The target is a thiol-disulfide isomerase from Candidatus Kinetoplastibacterium.

Target sequence: MILTPDKKIELLKNNDNSFLIACLCAEWCGICREYKSKFHELSEKMTEHYFYWIDVEENIDLINDEDITDFPTILIQNRRKIFFLGPVNTNINRLIKIIGNINLNDQNISTNIPNIWEKLEKN

Starting antibody Fv, numbered sequentially along each chain: VH: EVQLVESGGGLMRPGGSLKLSCAASGFTFSKSMMSWVRQTPEKRLEWVAYIFGYSGNSYYADTEKGRFTISRDNAKNTLYLQLSSLKIEDTAMYYCVRTLLKPGLREYWGQGTSVTVSS VL: DIKMTQSPSSMYASLGERVTFTCKASQDVGLLVSWFQQRPGKSPKTLIYRASRLADGVPSRFSGSGSGQDYSLTISSLEYEDMGVYFCLQIGDDPQTFGGGTKLELK

The predicted pose of the binder on its target:
Amino acid sequence: MILTPDKKIELLKNNDNSFLIACLCAEWCGICREYKSKFHELSEKMTEHYFYWIDVEENIDLINDEDITDFPTILIQNRRKIFFLGPVNTNINRLIKIIGNINLNDQNISTNIPNIWEKLEKN
Amino acid sequence: EVQLVESGGGLMRPGGSLKLSCAASGFTFSKSMMSWVRQTPEKRLEWVAYIFGYSGNSYYADTEKGRFTISRDNAKNTLYLQLSSLKIEDTAMYYCVRTLLKPGLREYWGQGTSVTVSS
Amino acid sequence: DIKMTQSPSSMYASLGERVTFTCKASQDVGLLVSWFQQRPGKSPKTLIYRASRLADGVPSRFSGSGSGQDYSLTISSLEYEDMGVYFCLQIGDDPQTFGGGTKLELK
């Protein structure tokens, strides 16, 4: 579920088909608390991907009215580019479809959100 | 300037239904979390529900669970609250409230619309 | 649900007096507390957000403080237009919950 050792980060570097899947939420948000368990369960089924839960109150530099206006908000990337950034409904099947439709040749999504991959590498 | 104008209140009997509206202007409605808050005749403030702009994800207070539905129409810049199975304790002034996720930004309150439920 | 206990429930004070309202949360709310003023016949108006930050257009005689479970709102020198009811609100954990309010009346 949560990225912990540098080994998981290194695996992402070596496999373009393994994604970092981040959920941006807040602990005060009841919708987020309900979604967190679904997000965790999905991470146990999709072990080829790295799921990361981000509390925006603990990462205040990620808050921006332009980029994060709803919870939950999903960010999907590999080392090279961002494939998805946006709010989702709480049906986990929506996230499953988004992940399944990623094309490695799609254009990078431009955003003001700091690169989460780079944050994790600096640990 | 931010403006929030509620409408649709009135006098109802127990068991009735009513749909409240809130017309919004002066901000990007689709990016804002919107809420309903009510004030009882005893002047207590009670949070009712909120709804996010794009996702439509919503959250309700436990006491209103199953009887009220919050919704929005971003094309019309309008927030709604459908009240069903009304009870006498639902008598209140209902306020439309804008809330932003970014720290340092503030709630904006409308003028309210009155709902009275009596036999 | 987090319970917000607001004290006192009502008070009388004279013009120019320093007035302090208190609000206690049943658990830590992480500074996510707002204070509202409701003048007679009007809708609530935000005074303070995030425990201590003054909302735009609010006179500097208003201030907020606190942390954890204990929060306060202070009027440094009471003015005539300050009559009304003052509410705290926590947004540190859904559902959002208000204090019961403190009614301020001039002597």
């Amino acid at each position: 579920m949560i990225l912990t050792p540098d080994k998981k980060i290194e695996l992402l570097k070596n496999n373009d088909n393994s994604f970092l899947i981040a959920c941006l939420c807040a602990e005060w948000c009841g919708i987020c608390r309900e979604y967190k368990s679904k997000f965790h369960e999905l991470s146990e089924k999709m072990t080829e991907h790295y799921f990361y839960w981000i509390d925006v109150e603990e990462n205040i530099d990620l808050i921006n009215d332009e980029d994060i206006t709803d919870f939950p908000t999903i960010l999907i990337q590999n080392r090279r580019k961002i494939f998805f950034l946006g709010p989702v409904n709480t049906n986990i099947n929506r996230l499953i479809k988004i992940i399944g439709n990623i094309n490695l040749n799609d254009q990078n999504i431009s955003t003001n959100i700091p690169n989460i991959w780079e944050k994790l590498e600096k640990n | 300037e931010v403006q929030l104008v509620e409408s649709g209140g009135g006098l109802m009997r127990p068991g009735g239904s009513l749909k409240l509206s809130c017309a919004a202007s002066g901000f990007t409605f689709s990016k804002s979390m919107m809420s309903w808050v009510r004030q009882t005749p005893e002047k207590r403030l009670e949070w009712v529900a909120y709804i996010f702009g794009y996702s439509g994800n919503s959250y309700y207070a436990d006491t209103e669970k199953g009887r009220f539905t919050i919704s929005r129409d971003n094309a019309k810049n309008t927030l709604y609250l459908q009240l069903s199975s009304l009870k006498i304790e639902d008598t209140a002034m209902y306020y439309c409230v804008r809330t932003l996720l970014k720290p340092g930004l503030r709630e904006y309150w409308g003028q309210g619309t009155s709902v009275t439920v009596s036999s | 649900d987090i319970k917000m206990t607001q004290s006192p429930s009502s008070m009388y004070a004279s013009l120019g007096e320093r007035v302090t309202f208190t609000c206690k949360a049943s658990q830590d709310v992480g500074l996510l507390v707002s204070w509202f003023q409701q003048r007679p016949g009007k809708s609530p108006k935000t005074l303070i957000y995030r425990a201590s930050r003054l909302a735009d257009g609010v006179p500097s005689r208003f201030s907020g403080s606190g942390s954890g479970q204990d929060y306060s709102l202070t009027i440094s020198s009471l003015e005539y237009e300050d009559m009304g009811v003052y509410f705290c609100l926590q947004i540190g954990d859904d559902p959002q919950t208000f204090g019961g309010g403190t009614k301020l009346e001039l002597k």

All structures and outcomes here are computed rather than measured, with each effect judged by comparing predicted interfaces.

## VH positions 53 and 54

What happens with VH G53->Y and VH Y54->I?

Prediction: The variant is expected to be a much weaker binder than the starting design. Originally, VH G53 grazes target D70, while VH Y54 hydrogen-bonds to D70 through its backbone and rests against target D70 and P87. The variant cannot be placed reliably on the target, so its contacts are unknown. Both swaps are dropped.

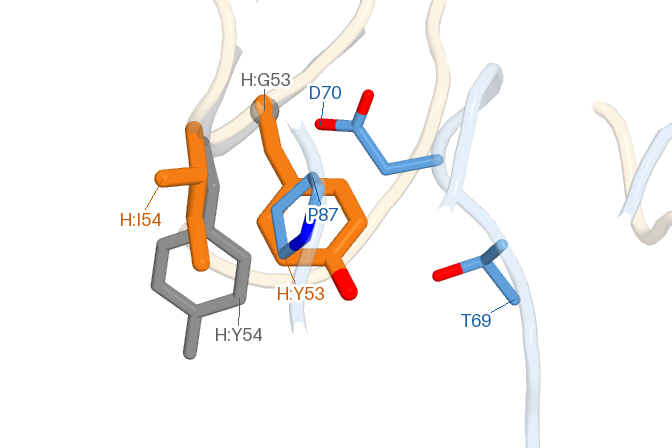
VH G53->Y and Y54->I near target T69, D70 and P87, with old side chains gray, new ones orange and target residues blue. Each close-up shows one of several predicted models, with close polar atoms joined by dashes; the text goes by what most predictions agree on, which may be fewer bonds.

## VH positions 55 and 103

How do VH S55->D and VH P103->G fare?

Prediction: They are strongly disfavored by the calculation. VH S55 hydrogen-bonds to target D70, whereas the aspartate contacts target V88 and N89 instead, perhaps repelled by the negative charge of D70. Glycine at VH 103 gives up the proline's contact with target I60 and only brushes target D65. Either loss could matter, and the starting design stays.

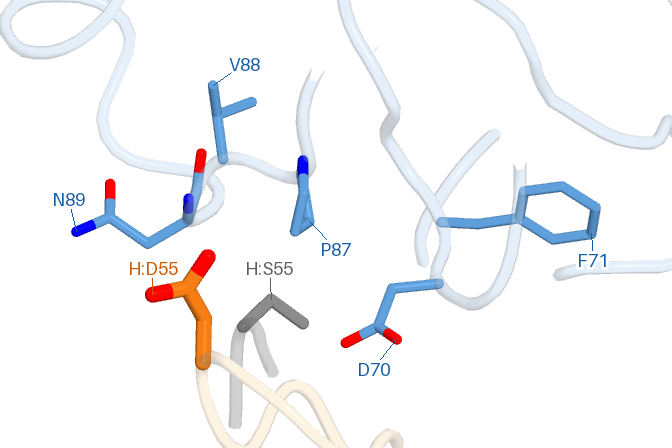
VH S55->D with target D70, F71, P87, V88 and N89.

## VH positions 52 and 101

What do VH F52->D and VH L101->F do?

Prediction: The pair is predicted to destabilize the complex greatly and is discarded. VH F52 lies against target C29, I31, D70 and F71, and VH L101 against target W28, T69, D70 and F71. No dependable binding mode emerges after the swaps. A charge may suit this largely nonpolar patch poorly, or the new ring may crowd it.

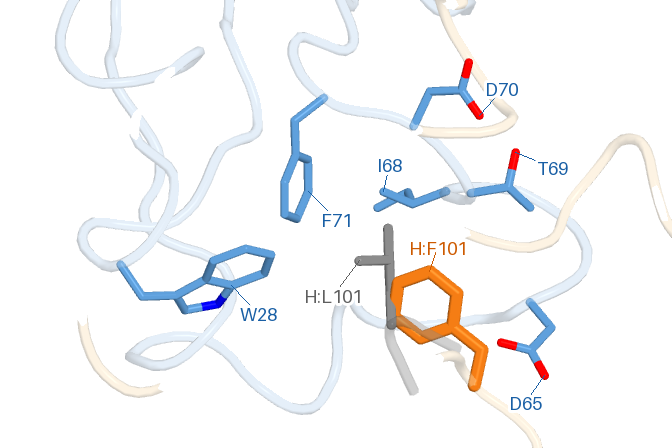
VH L101->F, overlaid on the earlier design's pose, with target W28, T69, D70 and F71.

## VH 105 and VL 93

What comes of VH L105->N with VL D93->R?

Prediction: This variant is expected to be a stronger binder, and it becomes the running best. VH 105 makes no lasting target contact before or after. VL D93 forms a salt bridge with target R33, while the arginine lies against R33 with like charges close together. Neighboring VL D94 also loses contacts with target C29, G30 and R33. These contacts do not explain the gain.

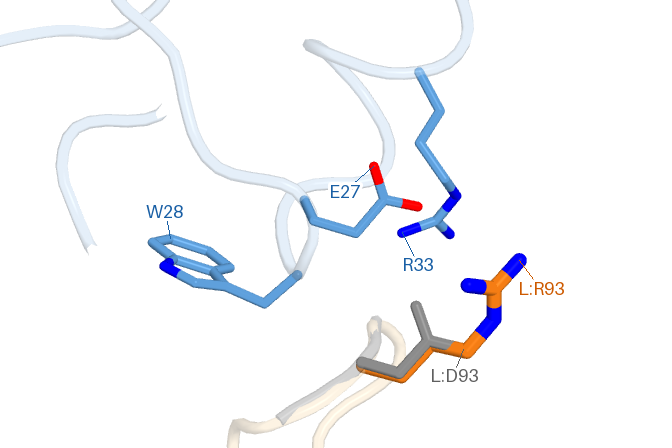
VL D93->R with target E27, W28 and R33.

## VH 102 and VL 94

How does the running best respond to VH K102->D and VL D94->S?

Prediction: A far weaker binder is expected, so neither swap is kept. VH K102 forms a salt bridge with target D65, which an aspartate would probably repel. VL D94 sits against target W28 and hydrogen-bonds to the backbones of W28 and G30. The variant's placement is too uncertain to say what serine preserves.

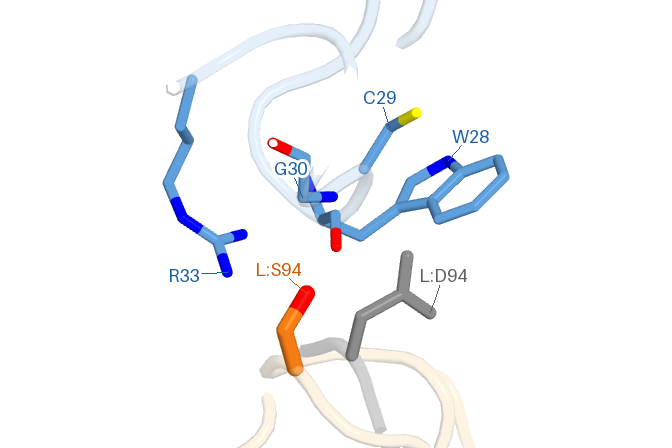
VL D94->S, overlaid on the earlier design's pose, with target W28, C29, G30 and R33.

## VH 31 and VL 94

What about VH K31->H with VL D94->L?

Prediction: The calculation heavily disfavors this pair, and the running best stands. VH K31 normally touches target T69, and the VL D94 side chain accepts a hydrogen bond from the backbone of target G30. Leucine cannot make that bond, which is one possible explanation, though there is no trustworthy structure to check it against.

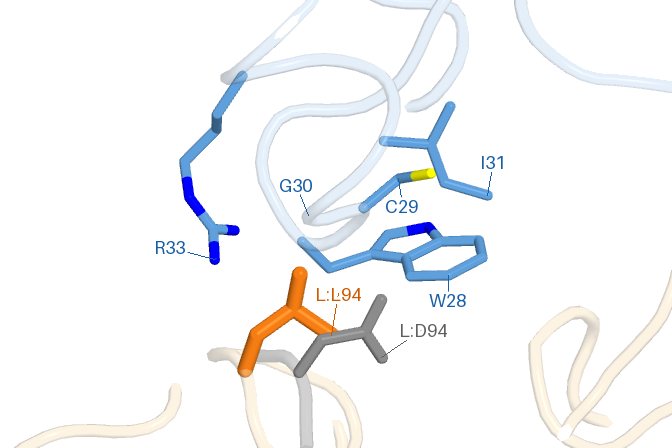
VL D94->L, overlaid on the earlier design's pose, with target W28, C29, G30, I31 and R33.

## VL positions 32 and 93

What is the effect of two new rings, VL L32->F and VL R93->Y?

Prediction: They are predicted to destabilize the complex severely and are left behind. VL L32 contacts target W28, and VL R93 contacts target R33. The rings may fit poorly beside these large side chains, but their positions remain unresolved.

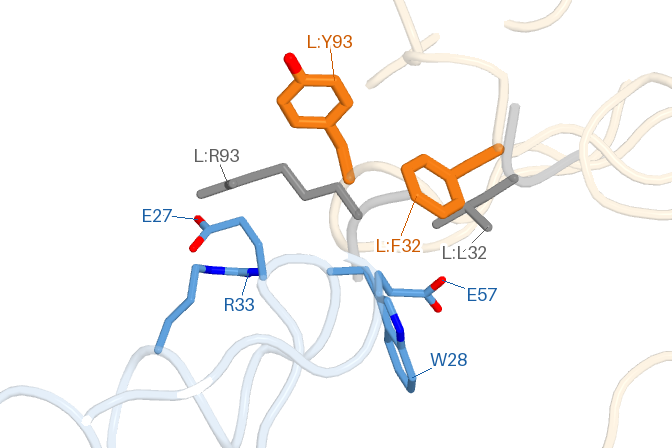
VL L32->F and R93->Y, overlaid on the earlier design's pose, with target E27, W28, R33 and E57.

## VL positions 32 and 92

How do two new charges, VL L32->E and VL G92->R, compare with the running best?

Prediction: The expected result is a much weaker binder, which is set aside. VL L32 leans on target W28, and VL G92 just reaches it. No clear arrangement replaces these contacts. Since both phenylalanine and glutamate at VL 32 appear in disfavored variants, a medium-sized nonpolar residue may suit it, though the partner swaps could be responsible.

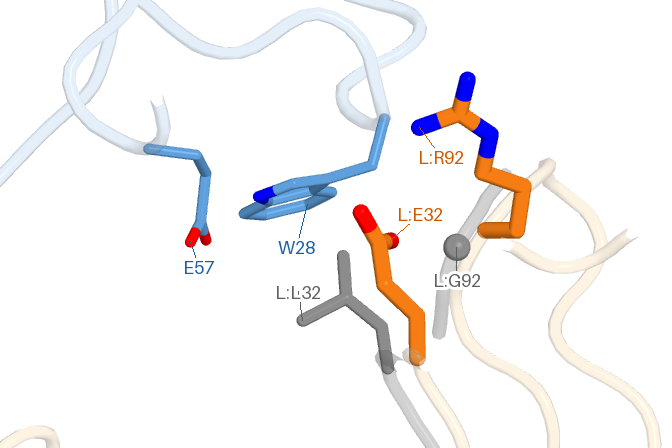
VL L32->E and G92->R, overlaid on the earlier design's pose, with target W28 and E57.

## VH 53 and VL 94

Where do VH G53->N and VL D94->Y lead?

Prediction: This combination is sharply disfavored by the calculation and is not kept. It removes the aspartate that bonds to target G30 and adds a side chain near target D70, leaving no reliable complex. VH 53 may need the small size or backbone freedom of glycine, which would also fit the earlier result with tyrosine there.

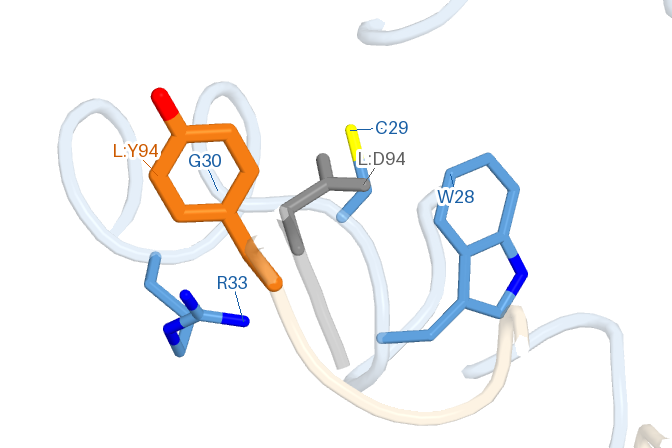
VL D94->Y, overlaid on the earlier design's pose, with target W28, C29, G30 and R33.

## VH positions 54 and 58

What follows from VH Y54->W and VH S58->G?

Prediction: A large destabilization of the complex is predicted, so the running best is unchanged. VH Y54 contacts target P87 and bonds through its backbone to target D70, while VH S58 only skims target I31. Tryptophan could be too bulky, or glycine could loosen the loop. The structure is too uncertain to tell.

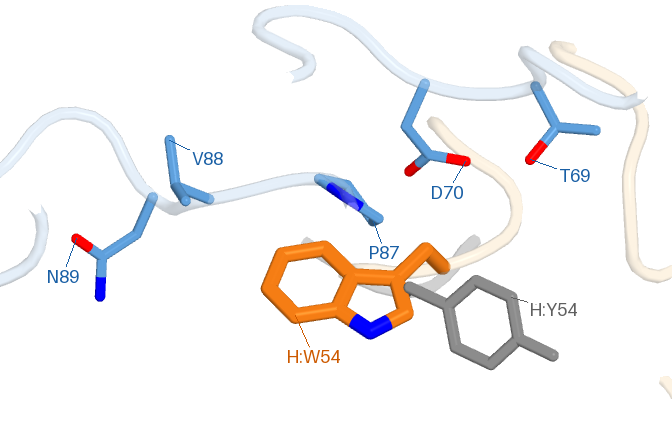
VH Y54->W with target T69, D70, P87, V88 and N89.

## VH positions 52 and 59

What happens when rings replace rings, in VH F52->Y and VH Y59->W?

Prediction: The variant is expected to be a far weaker binder and is dropped. VH F52 covers the patch around target I31 and F71, and VH Y59 lies on target G30 and I31. The new rings cannot be located with confidence. An added hydroxyl at VH 52 may be costly to bury, though the larger tryptophan could equally be the cause.

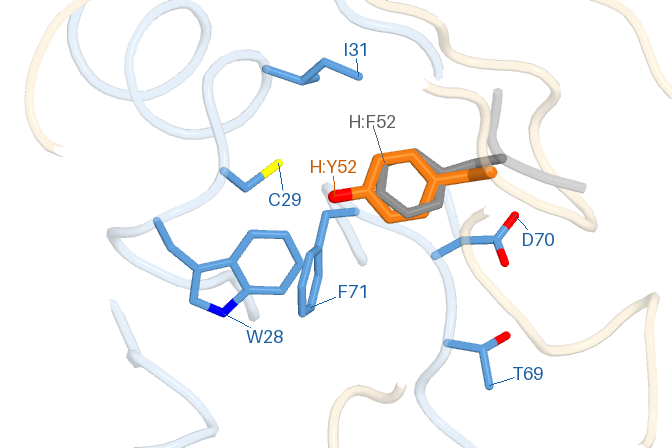
VH F52->Y with target W28, C29, I31, T69, D70 and F71.

## VH positions 50 and 52

How do VH Y50->W and VH F52->R turn out?

Prediction: The calculation strongly disfavors them, and neither is carried forward. VH Y50 touches target W28 and I31, beside the patch under VH F52, and no credible binding mode remains after the swaps. The results with aspartate, tyrosine and arginine all fit a preference for a purely nonpolar ring at VH 52, although each comes with a second swap.

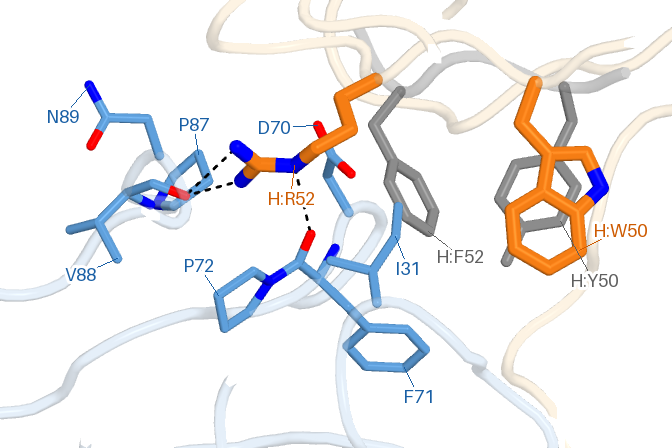
VH F52->R and Y50->W with target I31, D70, F71, P72, P87, V88 and N89.

## VH 57 and VL 94

What if VH N57->S accompanies VL D94->L?

Prediction: Together they are predicted to destabilize the complex markedly, and the running best holds. VH N57 touches target I31 and hydrogen-bonds to the backbones of target F71 and V88. Serine may be too short to span them, and leucine again removes the side chain that bonds to target G30. The variant's own contacts cannot be determined.

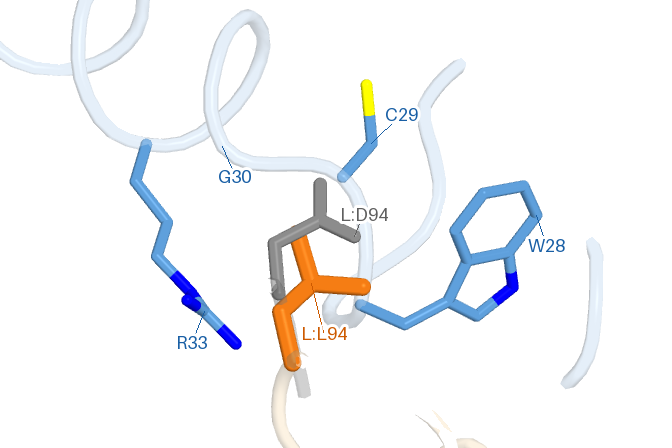
VL D94->L with target W28, C29, G30 and R33.

## VH positions 99 and 102

What do two arginines, VH T99->R and VH K102->R, bring?

Prediction: The pair is predicted to stabilize the complex, and both swaps join the running best. At VH 102, the lysine's salt bridge with target D65 gives way to one between arginine and target E57. VH 99 has no persistent target contact in either design. Elsewhere, VH S55 settles against target D70 and VL D94 regains its backbone hydrogen bond to target R33, while VH Y54 leaves target P87. Extra positive charge plausibly suits this acidic region, but neither swap can be credited alone.

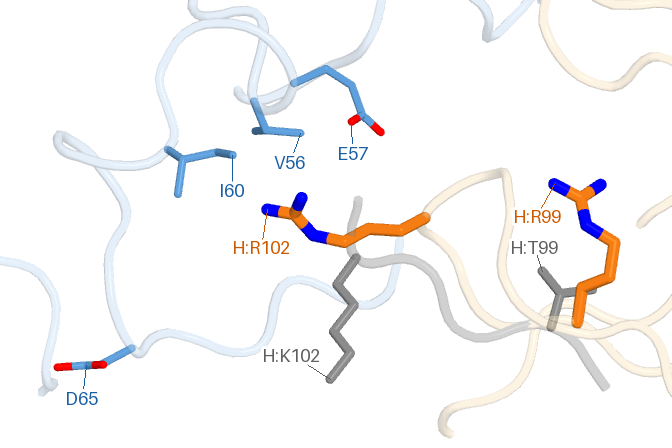
VH K102->R and T99->R with target V56, E57, I60 and D65.

## VH 54 and VL 91

What changes with two leucines, VH Y54->L and VL I91->L?

Prediction: This variant is favored by the calculation, and both swaps are kept. VH L54 retains the tyrosine's contacts with target D70 and restores contact with target P87. Where VL I91 only grazes target W28, leucine fits against it and makes a backbone hydrogen bond to target R33. Leucine branches farther from the backbone than isoleucine and is smaller than tryptophan, so shape may explain the differing results at VH 54, though the partner swaps differ too.

Other residues shift as well. VH Y50 gains contact with target C29 and a hydrogen bond to the G30 backbone, and VH P103 meets target I60. VH S55 lies less snugly on target D70, and VL R93 loses both a salt bridge with target E27 and its closeness to the like charge of target R33.

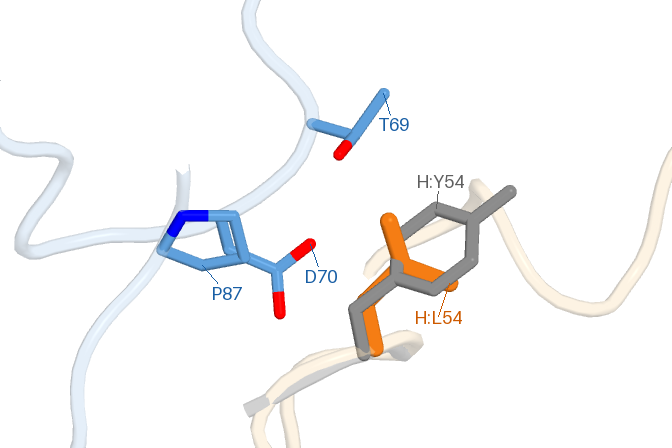
VH Y54->L with target T69, D70 and P87.

## The resulting design

The best design overall carries VH Y54->L, T99->R, K102->R and L105->N, plus VL I91->L and D93->R. Its interface is modelled with confidence, and it is expected to be a much stronger binder than the starting design.

Final sequence: VH: EVQLVESGGGLMRPGGSLKLSCAASGFTFSKSMMSWVRQTPEKRLEWVAYIFGLSGNSYYADTEKGRFTISRDNAKNTLYLQLSSLKIEDTAMYYCVRRLLRPGNREYWGQGTSVTVSS VL: DIKMTQSPSSMYASLGERVTFTCKASQDVGLLVSWFQQRPGKSPKTLIYRASRLADGVPSRFSGSGSGQDYSLTISSLEYEDMGVYFCLQLGRDPQTFGGGTKLELK

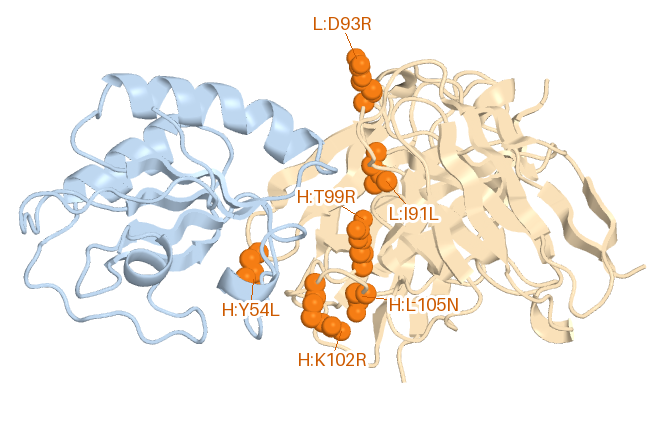
The whole final complex, with the target pale blue, the binder pale orange and side chains that differ from the start as orange spheres.

## What this target wants

Every variant pairs two swaps, so preferences at single positions are inferences. The predictions favor nonpolar cover for target W28, C29, I31 and F71, supplied by rings at VH Y50, F52 and Y59 and by the slimmer side chains of VH M33, VH L101 and VL L91. Leucine at VH 54 extends that cover to target P87.

Around this core, they favor short hydrogen-bonding residues: VH S55 for target D70, and VH N57 for the backbones of target F71 and V88. They also favor positive charge facing target E27, E57 and E58. In the final model, VH R99 rather than VH R102 pairs with E57, VL R50 pairs with E27 and E58, and VL R53 also pairs with E58. VL D94 ends up in a salt bridge with target R33, and every variant replacing it is strongly disfavored.

The predictions argue against replacing VH F52 or VL D94, adding a side chain at VH G53, putting acidic residues at VH 55 or 102, and enlarging the rings and leucines that already meet the target.